# Reshaping a nanobody against adenine phosphoribosyltransferase

The starting design is a 112-residue nanobody that sits against a lysine-rich patch of bacterial adenine phosphoribosyltransferase, where a helix runs into a loop. Nothing here is measured in a lab: the structures are computed, and each effect is judged from a model's assessment of the predicted interface.

Target sequence: MKLEKIIRNVPNYPKKGILFRDITSLLENNKAFNFTIKKMKNITKKLIFTKIAAIESRGFVFASVLSYLTKKPLILIRKKNKLPGKTLVQKFKLEYGYDTIEVHKTSLKNSDKVLVIDDLIATGGTALAAAKLIERTKAKVTAFIFLIDLFDLPGNKKLKSKNYKTFSLIKFPGH

Starting nanobody: EVQLVESGGGLVQAGGSLRLSCVASGIDISNNQMAWYRQPPGNERDWVATIYGSATKYADSVKGRFTVSRDNAKNTLYLQMNSLEPEDTATYYCWDFQKDIWGQGTLVTVSS

Backbone model:
């Protein structure tokens, strides 16, 4: 199955000059969604991890199914002010401005080995910030799994340069 | 120079045992996520076992028969293979997840 053909490409969204890779067409196609989950599950078979971290919000979709299938706890990494209670906070630079992600202080400990799930890797800002959050708890990152690698953008290369193992199921150009 | 060198392969009869070694040089593997893979003749590489710290994980086809271990003092990864079957015939490779490097492989042949 060619998942690349299932992903809907939306030109000029959310603004002119952007080619948005819309995964909703994949989610609405049960055969494609099941194939995606099977591929991700097979990657997890060879990995040692204690917890799955999901990056808000499209990462939640894949991570929740993998958490169920692997019987590993699901940890949410969310945007600022989306998690109640005490959180660890990580700010990171965007092309314009900054963004923030958070995780509950009690979610991770130094014995944890964390598999990180998101739908897409582009510039790497969010993924690197997630890794920093995890490592501030003294936990380790086992690997990243993405559905889409925007391969001509720097995100995957940045992760690899910091010795993070990454897996992706499909590749698109970032333009 | 960073190298992984496998050894200990050879010819063995079904039901027999072998211990494979993977000696690392140029890197310290003591806490790395490491794996054993095997490539049966004419086929793709298949995952066999992973070790990360003291934790281990095995492919279903080898559970209960193979044991992965590590000697940090010798910077060496091991694969103990017991109750060998002809289907275990393959070239065995060790792999370091973080550095993404492979060894040259060691051939295991299991005869009936």
């Amino acid at each position: 199955m060619k998942l690349e053909k299932i992903i809907r490409n939306v030109p000029n969204y959310p603004k002119k000059g952007i080619l948005f890779r819309d995964i909703t067409s994949l989610l609405e196609n049960n055969k494609a969604f099941n194939f995606t989950i099977k591929k991700m599950k097979n990657i997890t078979k060879k990995l040692i991890f204690t917890k799955i971290a999901a990056i808000e919000s499209r990462g939640f979709v894949f991570a929740s199914v993998l958490s169920y299938l692997t019987k590993k706890p699901l940890i949410l990494i969310r945007k600022k002010n989306k998690l109640p209670g005490k959180t660890l906070v990580q700010k990171f630079k965007l092309e314009y401005g900054y963004d923030t992600i958070e995780v509950h202080k009690t979610s991770l400990k130094n014995s944890d080995k964390v598999l990180v799930i998101d739908d897409l890797i582009a510039t790497g800002g969010t993924a690197l910030a997630a890794a920093k959050l995890i490592e501030r708890t003294k936990a380790k990152v086992t690997a990243f799994i993405f559905l889409i690698d925007l391969f001509d953008l720097p995100g995957n290369k940045k992760l690899k340069s910091k010795n993070y193992k990454t897996f992706s199921l499909i590749k698109f150009p970032g333009h | 120079e960073v190298q992984l060198v496998e050894s200990g392969g050879g010819l063995v009869q079904a039901g027999g045992s072998l211990r494979l070694s993977c000696v690392a040089s140029g890197i310290d593997i003591s806490n790395n996520q490491m794996a054993w893979y095997r490539q049966p003749p004419g086929n793709e590489r298949d995952w066999v076992a992973t070790i990360y710290g003291s934790a281990t994980k095995y492919a279903d086809s080898v559970k209960g028969r193979f044991t992965v271990s590590r000697d940090n003092a010798k910077n060496t990864l091991y694969l103990q293979m017991n109750s060998l079957e002809p289907e275990d015939t393959a070239t065995y490779y060790c792999w370091d997840f973080q550095k993404d490097i492979w060894g040259q492989g060691t051939l295991v042949t299991v005869s009936s």

Numbering runs sequentially along each chain and follows no antibody scheme. The nanobody's Gln33 (CDR1), Thr50 and Lys57 (both CDR2) hydrogen-bond to the target's backbone between Thr44 and Ile48. Much of CDR2 gathers around the side chain of target Ile48, while framework Trp47 rests on target Lys45 and Lys46. In CDR3, Phe97 lies against target Leu47, and Trp95 and Asp100 meet target Lys165.

Each variant is built on the working design, the best so far, and compared with it.

## 1. What do Gln33Tyr, Lys57Trp and Asp100Gln do together?

Predicted binding is sharply reduced, and the model cannot place the nanobody with confidence. Gln33 and Lys57 had hydrogen-bonded to the target's backbone, and Asp100 had formed a salt bridge with target Lys165. The variant puts bulky rings at the first two positions and removes the charge at the third, so any of them could be responsible. The starting design stays.

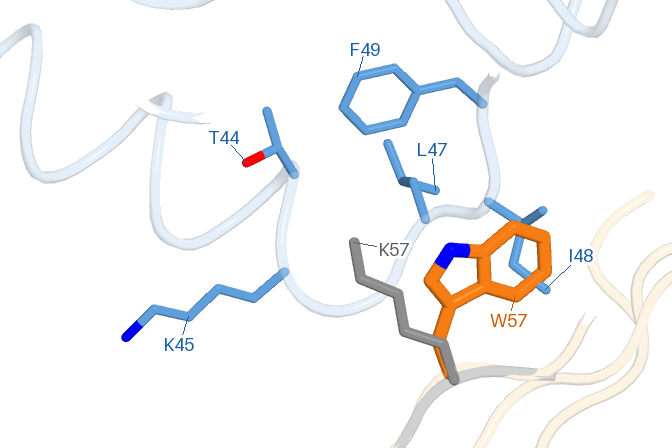
Lys57Trp laid onto the earlier pose near target Thr44, Lys45, Leu47 and Ile48, with the old side chain gray, the new one orange and the target's residues blue. The close-ups each come from a single predicted structure, whose polar contacts are dashed; only those that persist from model to model count as bonds in the text.

## 2. How does Phe97Tyr affect the interface?

Predicted binding is essentially unchanged. The CDR3 ring still lies against target Leu47, and the tyrosine adds a hydrogen bond to the backbone of target Lys46. A hydroxyl gives up water to make such a bond, which may cancel the gain. Phe97 remains.

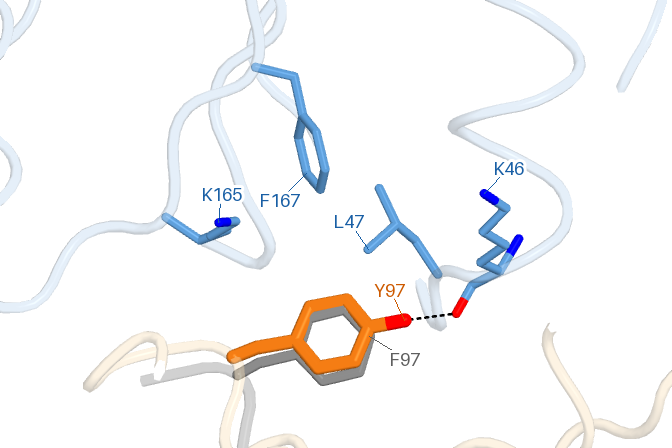
Phe97Tyr with target Lys46, Leu47, Lys165 and Phe167.

## 3. What comes of Ala55Asp?

The modelled interface improves. Alanine at this CDR2 position touched only target Ile48. Aspartate keeps that contact and forms a salt bridge with Lys113, on a target strand. A short polar side chain plausibly suits a spot beside a lysine, though this does not show that the charge itself is needed. Asp55 joins the working design.

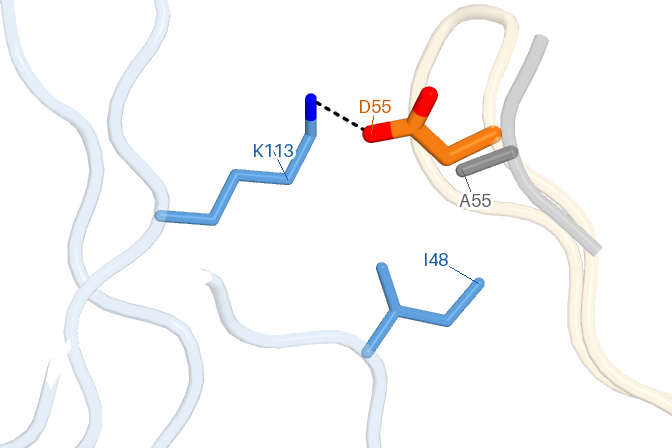
Ala55Asp with target Ile48 and Lys113.

## 4. Does Tyr52Trp make a difference?

Predicted binding stays about level. In the working design, Tyr52 of CDR2 nestles among target Ile48, Lys113, Lys140 and Thr142 and hydrogen-bonds to the backbone of Val141. Tryptophan covers the same side chains but loses that bond, and the nanobody's Gln33 loses one to the backbone of target Thr142. The larger ring may make up for the losses. Tyr52 is retained.

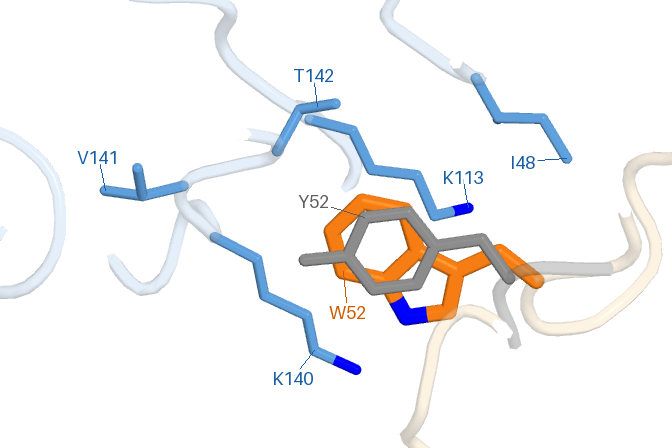
Tyr52Trp among target Ile48, Lys113, Lys140, Val141 and Thr142.

## 5. What happens with Gln33Glu?

This substitution is predicted to destabilize the complex severely, leaving no reliable binding position. Gln33 had hydrogen-bonded to the backbone of target Ile48 and Thr142. Glutamate has nearly the same shape, but it cannot donate a hydrogen bond and would probably bring a negative charge up against backbone carbonyls. Gln33 stays.

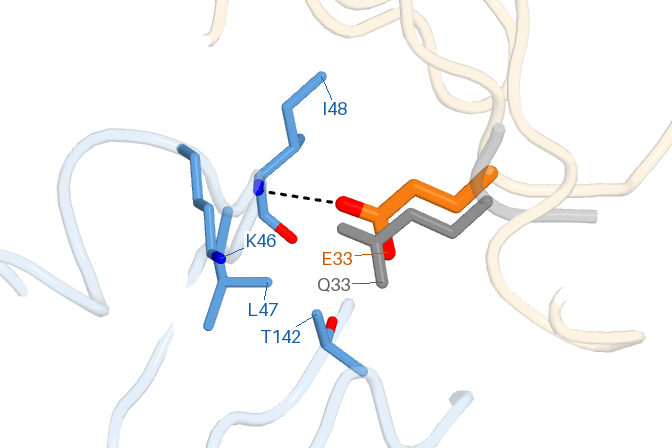
Gln33Glu with target Lys46, Leu47, Ile48 and Thr142.

## 6. How does Phe97Ile fare?

Predicted binding is greatly improved. Isoleucine touches target Leu47 and Lys165, just as phenylalanine does in the working design, and the new contacts appear elsewhere in CDR3. Trp95 now leans on target Lys46, and Gln98 hydrogen-bonds to the backbone of target Asn163. A compact, branched hydrophobic side chain may let the loop settle in a way that neither aromatic ring does. Ile97 is carried forward.

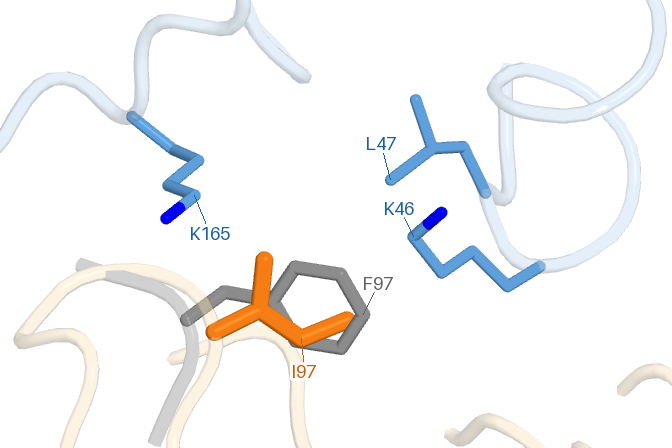
Phe97Ile with target Lys46, Leu47 and Lys165.

## 7. What is the joint effect of Tyr52Trp, Lys57Val and Lys99Arg?

Together they are predicted to stabilize the complex. Trp52 again keeps the tyrosine's packing without its bond to target Val141. Val57 stays against target Ile48 but gives up the lysine's bonds to the backbone of Thr44, Lys45 and Leu47. In CDR3, Arg99 only grazes target Asn163, to which Lys99 had hydrogen-bonded.

Nearby, the nanobody's Trp95 leaves target Lys46, and its Gln98 switches from the backbone of target Asn163 to that of Val141 and Thr142. This rearrangement, or having one less positive charge near the target's lysines, might explain the gain, but no single substitution can be credited. All three enter the working design.

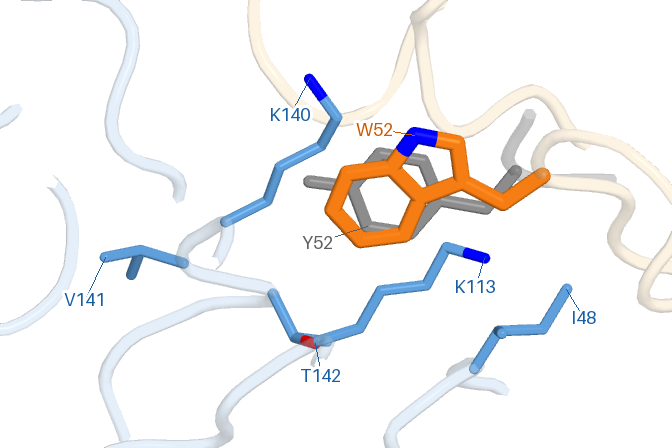
Tyr52Trp in this variant, with target Ile48, Lys113, Lys140, Val141 and Thr142.

## 8. Where do Ile51Tyr, Val57Tyr and Ile97Leu lead?

The modelled interface deteriorates badly, and no dependable arrangement of the two proteins emerges. In CDR2, Ile51 had brushed target Ile48 and Val57 had packed against it, while Ile97 had rested on target Lys165. Two new rings could crowd CDR2, or leucine's different branching could unsettle CDR3. The causes cannot be separated, and none of the three is kept.

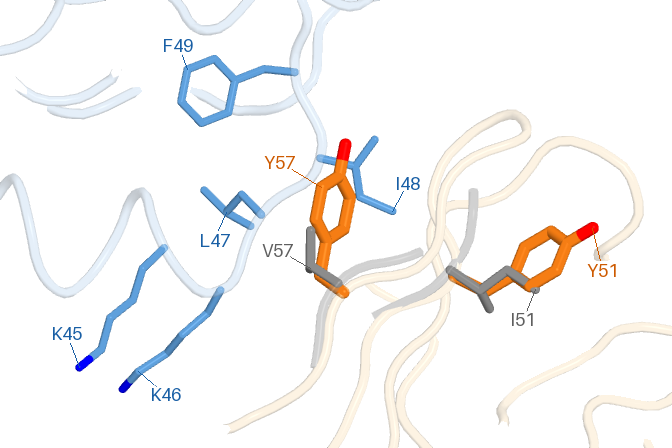
Val57Tyr and Ile51Tyr laid onto the earlier pose beside target Lys45 through Phe49.

## 9. What does Ile51Met do?

It leaves predicted binding much as it was. Methionine, like isoleucine, makes only glancing contact with target Ile48, so there is probably little to gain or lose from this hydrophobic exchange. The working design keeps Ile51.

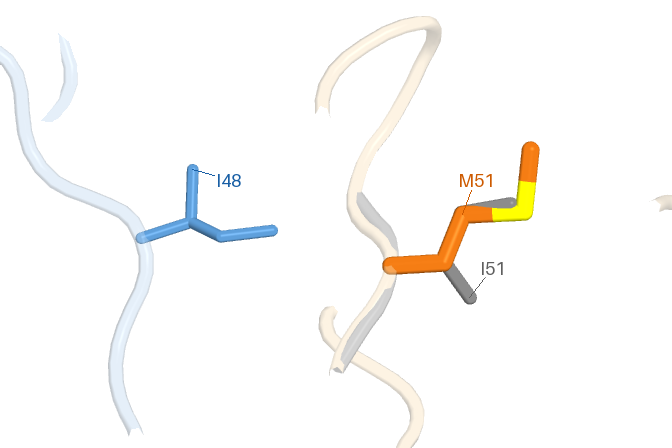
Ile51Met beside target Ile48.

## 10. How do Thr50Met, Thr56Ser and Trp95Leu combine?

Predicted binding falls steeply, with no trustworthy placement of the nanobody. Thr50 had hydrogen-bonded to the backbone of target Lys46 and packed against Ile48, and methionine has no hydroxyl for that bond. Leucine offers less surface than Trp95 had laid against target Lys165. Thr56, at the fringe of target Ile48, seems the least likely culprit, though nothing is isolated here. The variant is set aside.

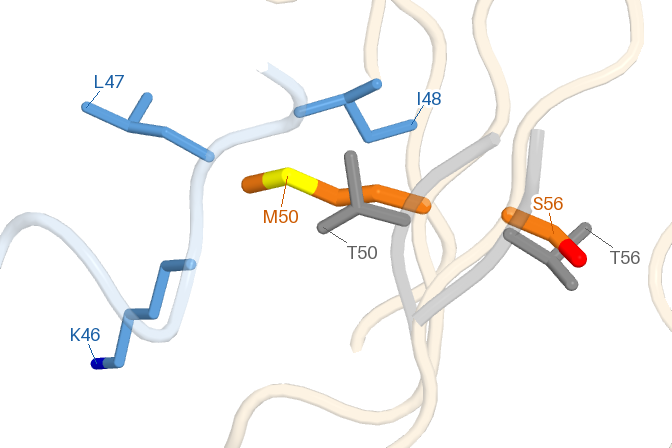
Thr50Met and Thr56Ser with target Lys46, Leu47 and Ile48.

## 11. What follows from Thr56Val, Ile97Thr and Arg99Lys?

The trio is predicted to destabilize the complex substantially. Positions 56 and 99 still only skim target Ile48 and Asn163, respectively, but Thr97 largely loses isoleucine's contact with target Lys165. The nanobody's Gln98 also loses its bonds to target Val141 and Thr142, and its Asp100 loses the salt bridge to Lys165.

A smaller, polar residue at 97 may loosen the whole of CDR3, although the other two substitutions could contribute. The working design stands.

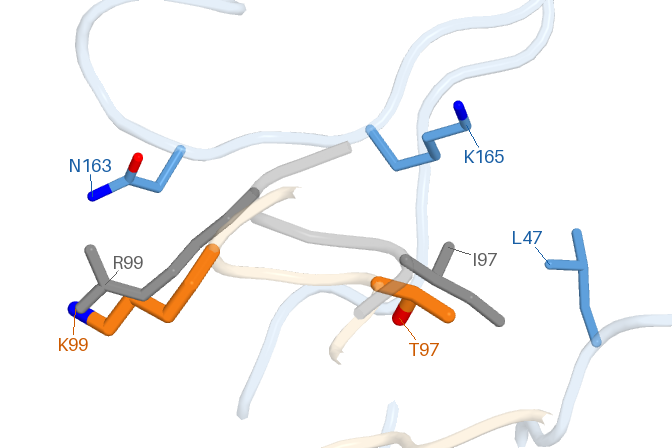
Ile97Thr and Arg99Lys with target Leu47, Asn163 and Lys165.

## 12. What is the result of Thr50Ile?

Predicted binding is greatly reduced, and the model finds no convincing way to seat the nanobody. Isoleucine is branched like threonine, but it is larger and lacks the hydroxyl to bond with the backbone of target Lys46. As with the earlier methionine, a lost bond or crowding beside target Ile48 is a plausible cause. Thr50 stays.

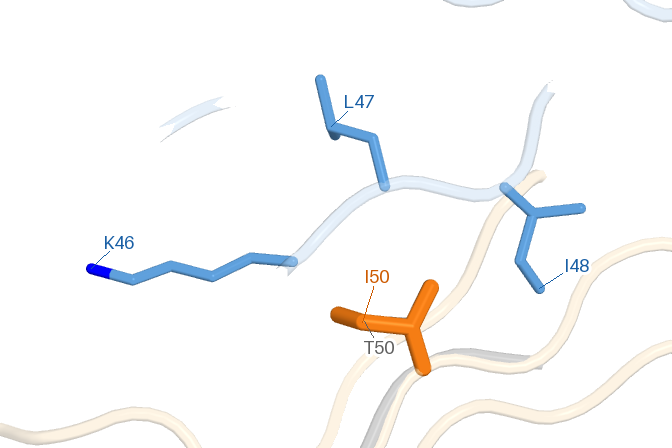
Thr50Ile laid onto the earlier pose near target Lys46, Leu47 and Ile48.

## 13. Does Ile51Val change anything?

The modelled interface holds steady. The shorter valine still just reaches target Ile48. Together with the methionine result, this suggests that position 51 accepts a range of aliphatic side chains. Ile51 is left in place.

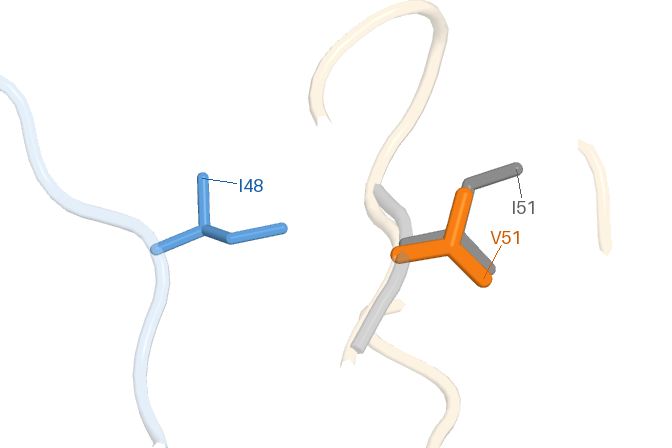
Ile51Val beside target Ile48.

## 14. What do Trp52Val, Asp55Gln and Gln98Ser bring?

The modelled interface deteriorates sharply, to the point that the nanobody's position is uncertain. Valine is unlikely to span target Ile48, Lys113, Lys140 and Thr142 as Trp52 did. Gln55 lacks the charge that paired with target Lys113, and Ser98 may be too short to reach the backbone of target Val141 and Thr142. The blame cannot be divided, and all three are dropped.

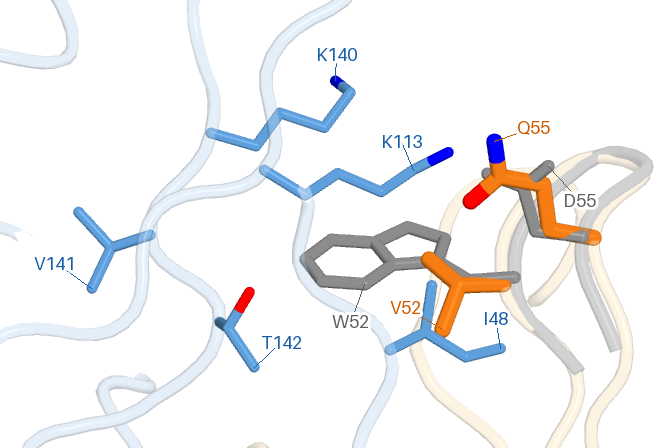
Trp52Val and Asp55Gln laid onto the earlier pose with target Ile48, Lys113, Lys140, Val141 and Thr142.

## 15. How does Asp55Ser compare?

Predicted binding is effectively unchanged. Serine keeps the contact with target Ile48 and loses the salt bridge to Lys113, so that bridge appears dispensable in this design. Being small and polar may matter more here than being charged. Asp55 is retained.

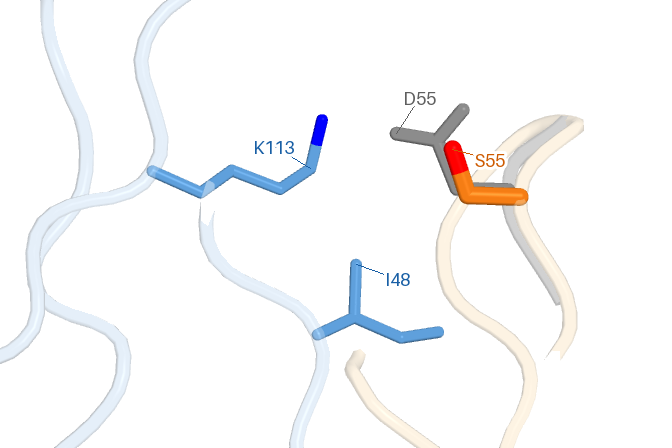
Asp55Ser with target Ile48 and Lys113.

## The final design and what the target wants

The best design is variant 7, carrying Tyr52Trp, Ala55Asp, Lys57Val, Phe97Ile and Lys99Arg. Its predicted binding is much improved over the start, and its interface is modelled with confidence.

Final nanobody: EVQLVESGGGLVQAGGSLRLSCVASGIDISNNQMAWYRQPPGNERDWVATIWGSDTVYADSVKGRFTVSRDNAKNTLYLQMNSLEPEDTATYYCWDIQRDIWGQGTLVTVSS

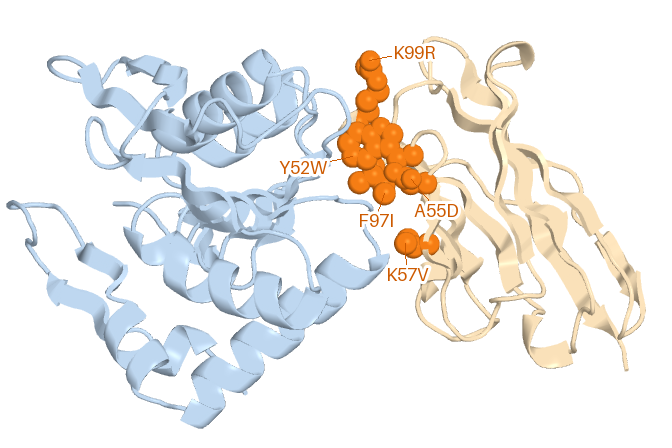
The final complex, with the target pale blue, the nanobody pale orange and the side chains that differ from the start as orange spheres.

The predictions favor a binder that surrounds target Ile48 and hydrogen-bonds to the nearby backbone. Nanobody position 33 wants a neutral glutamine and position 50 a small threonine, since glutamate at the first or isoleucine at the second is enough to undo the modelled complex. Position 52 suits a broad aromatic ring, and position 55 a short polar residue, charged or not. Valine serves at 57, while position 51 tolerates isoleucine, methionine or valine.

In CDR3, the predictions favor isoleucine over an aromatic ring at 97. It joins Trp95 and Asp100 around target Lys165, while Gln98 bonds to the backbone of target Val141 and Thr142. Large rings at 51 or 57, leucine or threonine at 97, and smaller side chains at 52, 95 or 98 are best approached with caution, though each appears only in combination with other substitutions.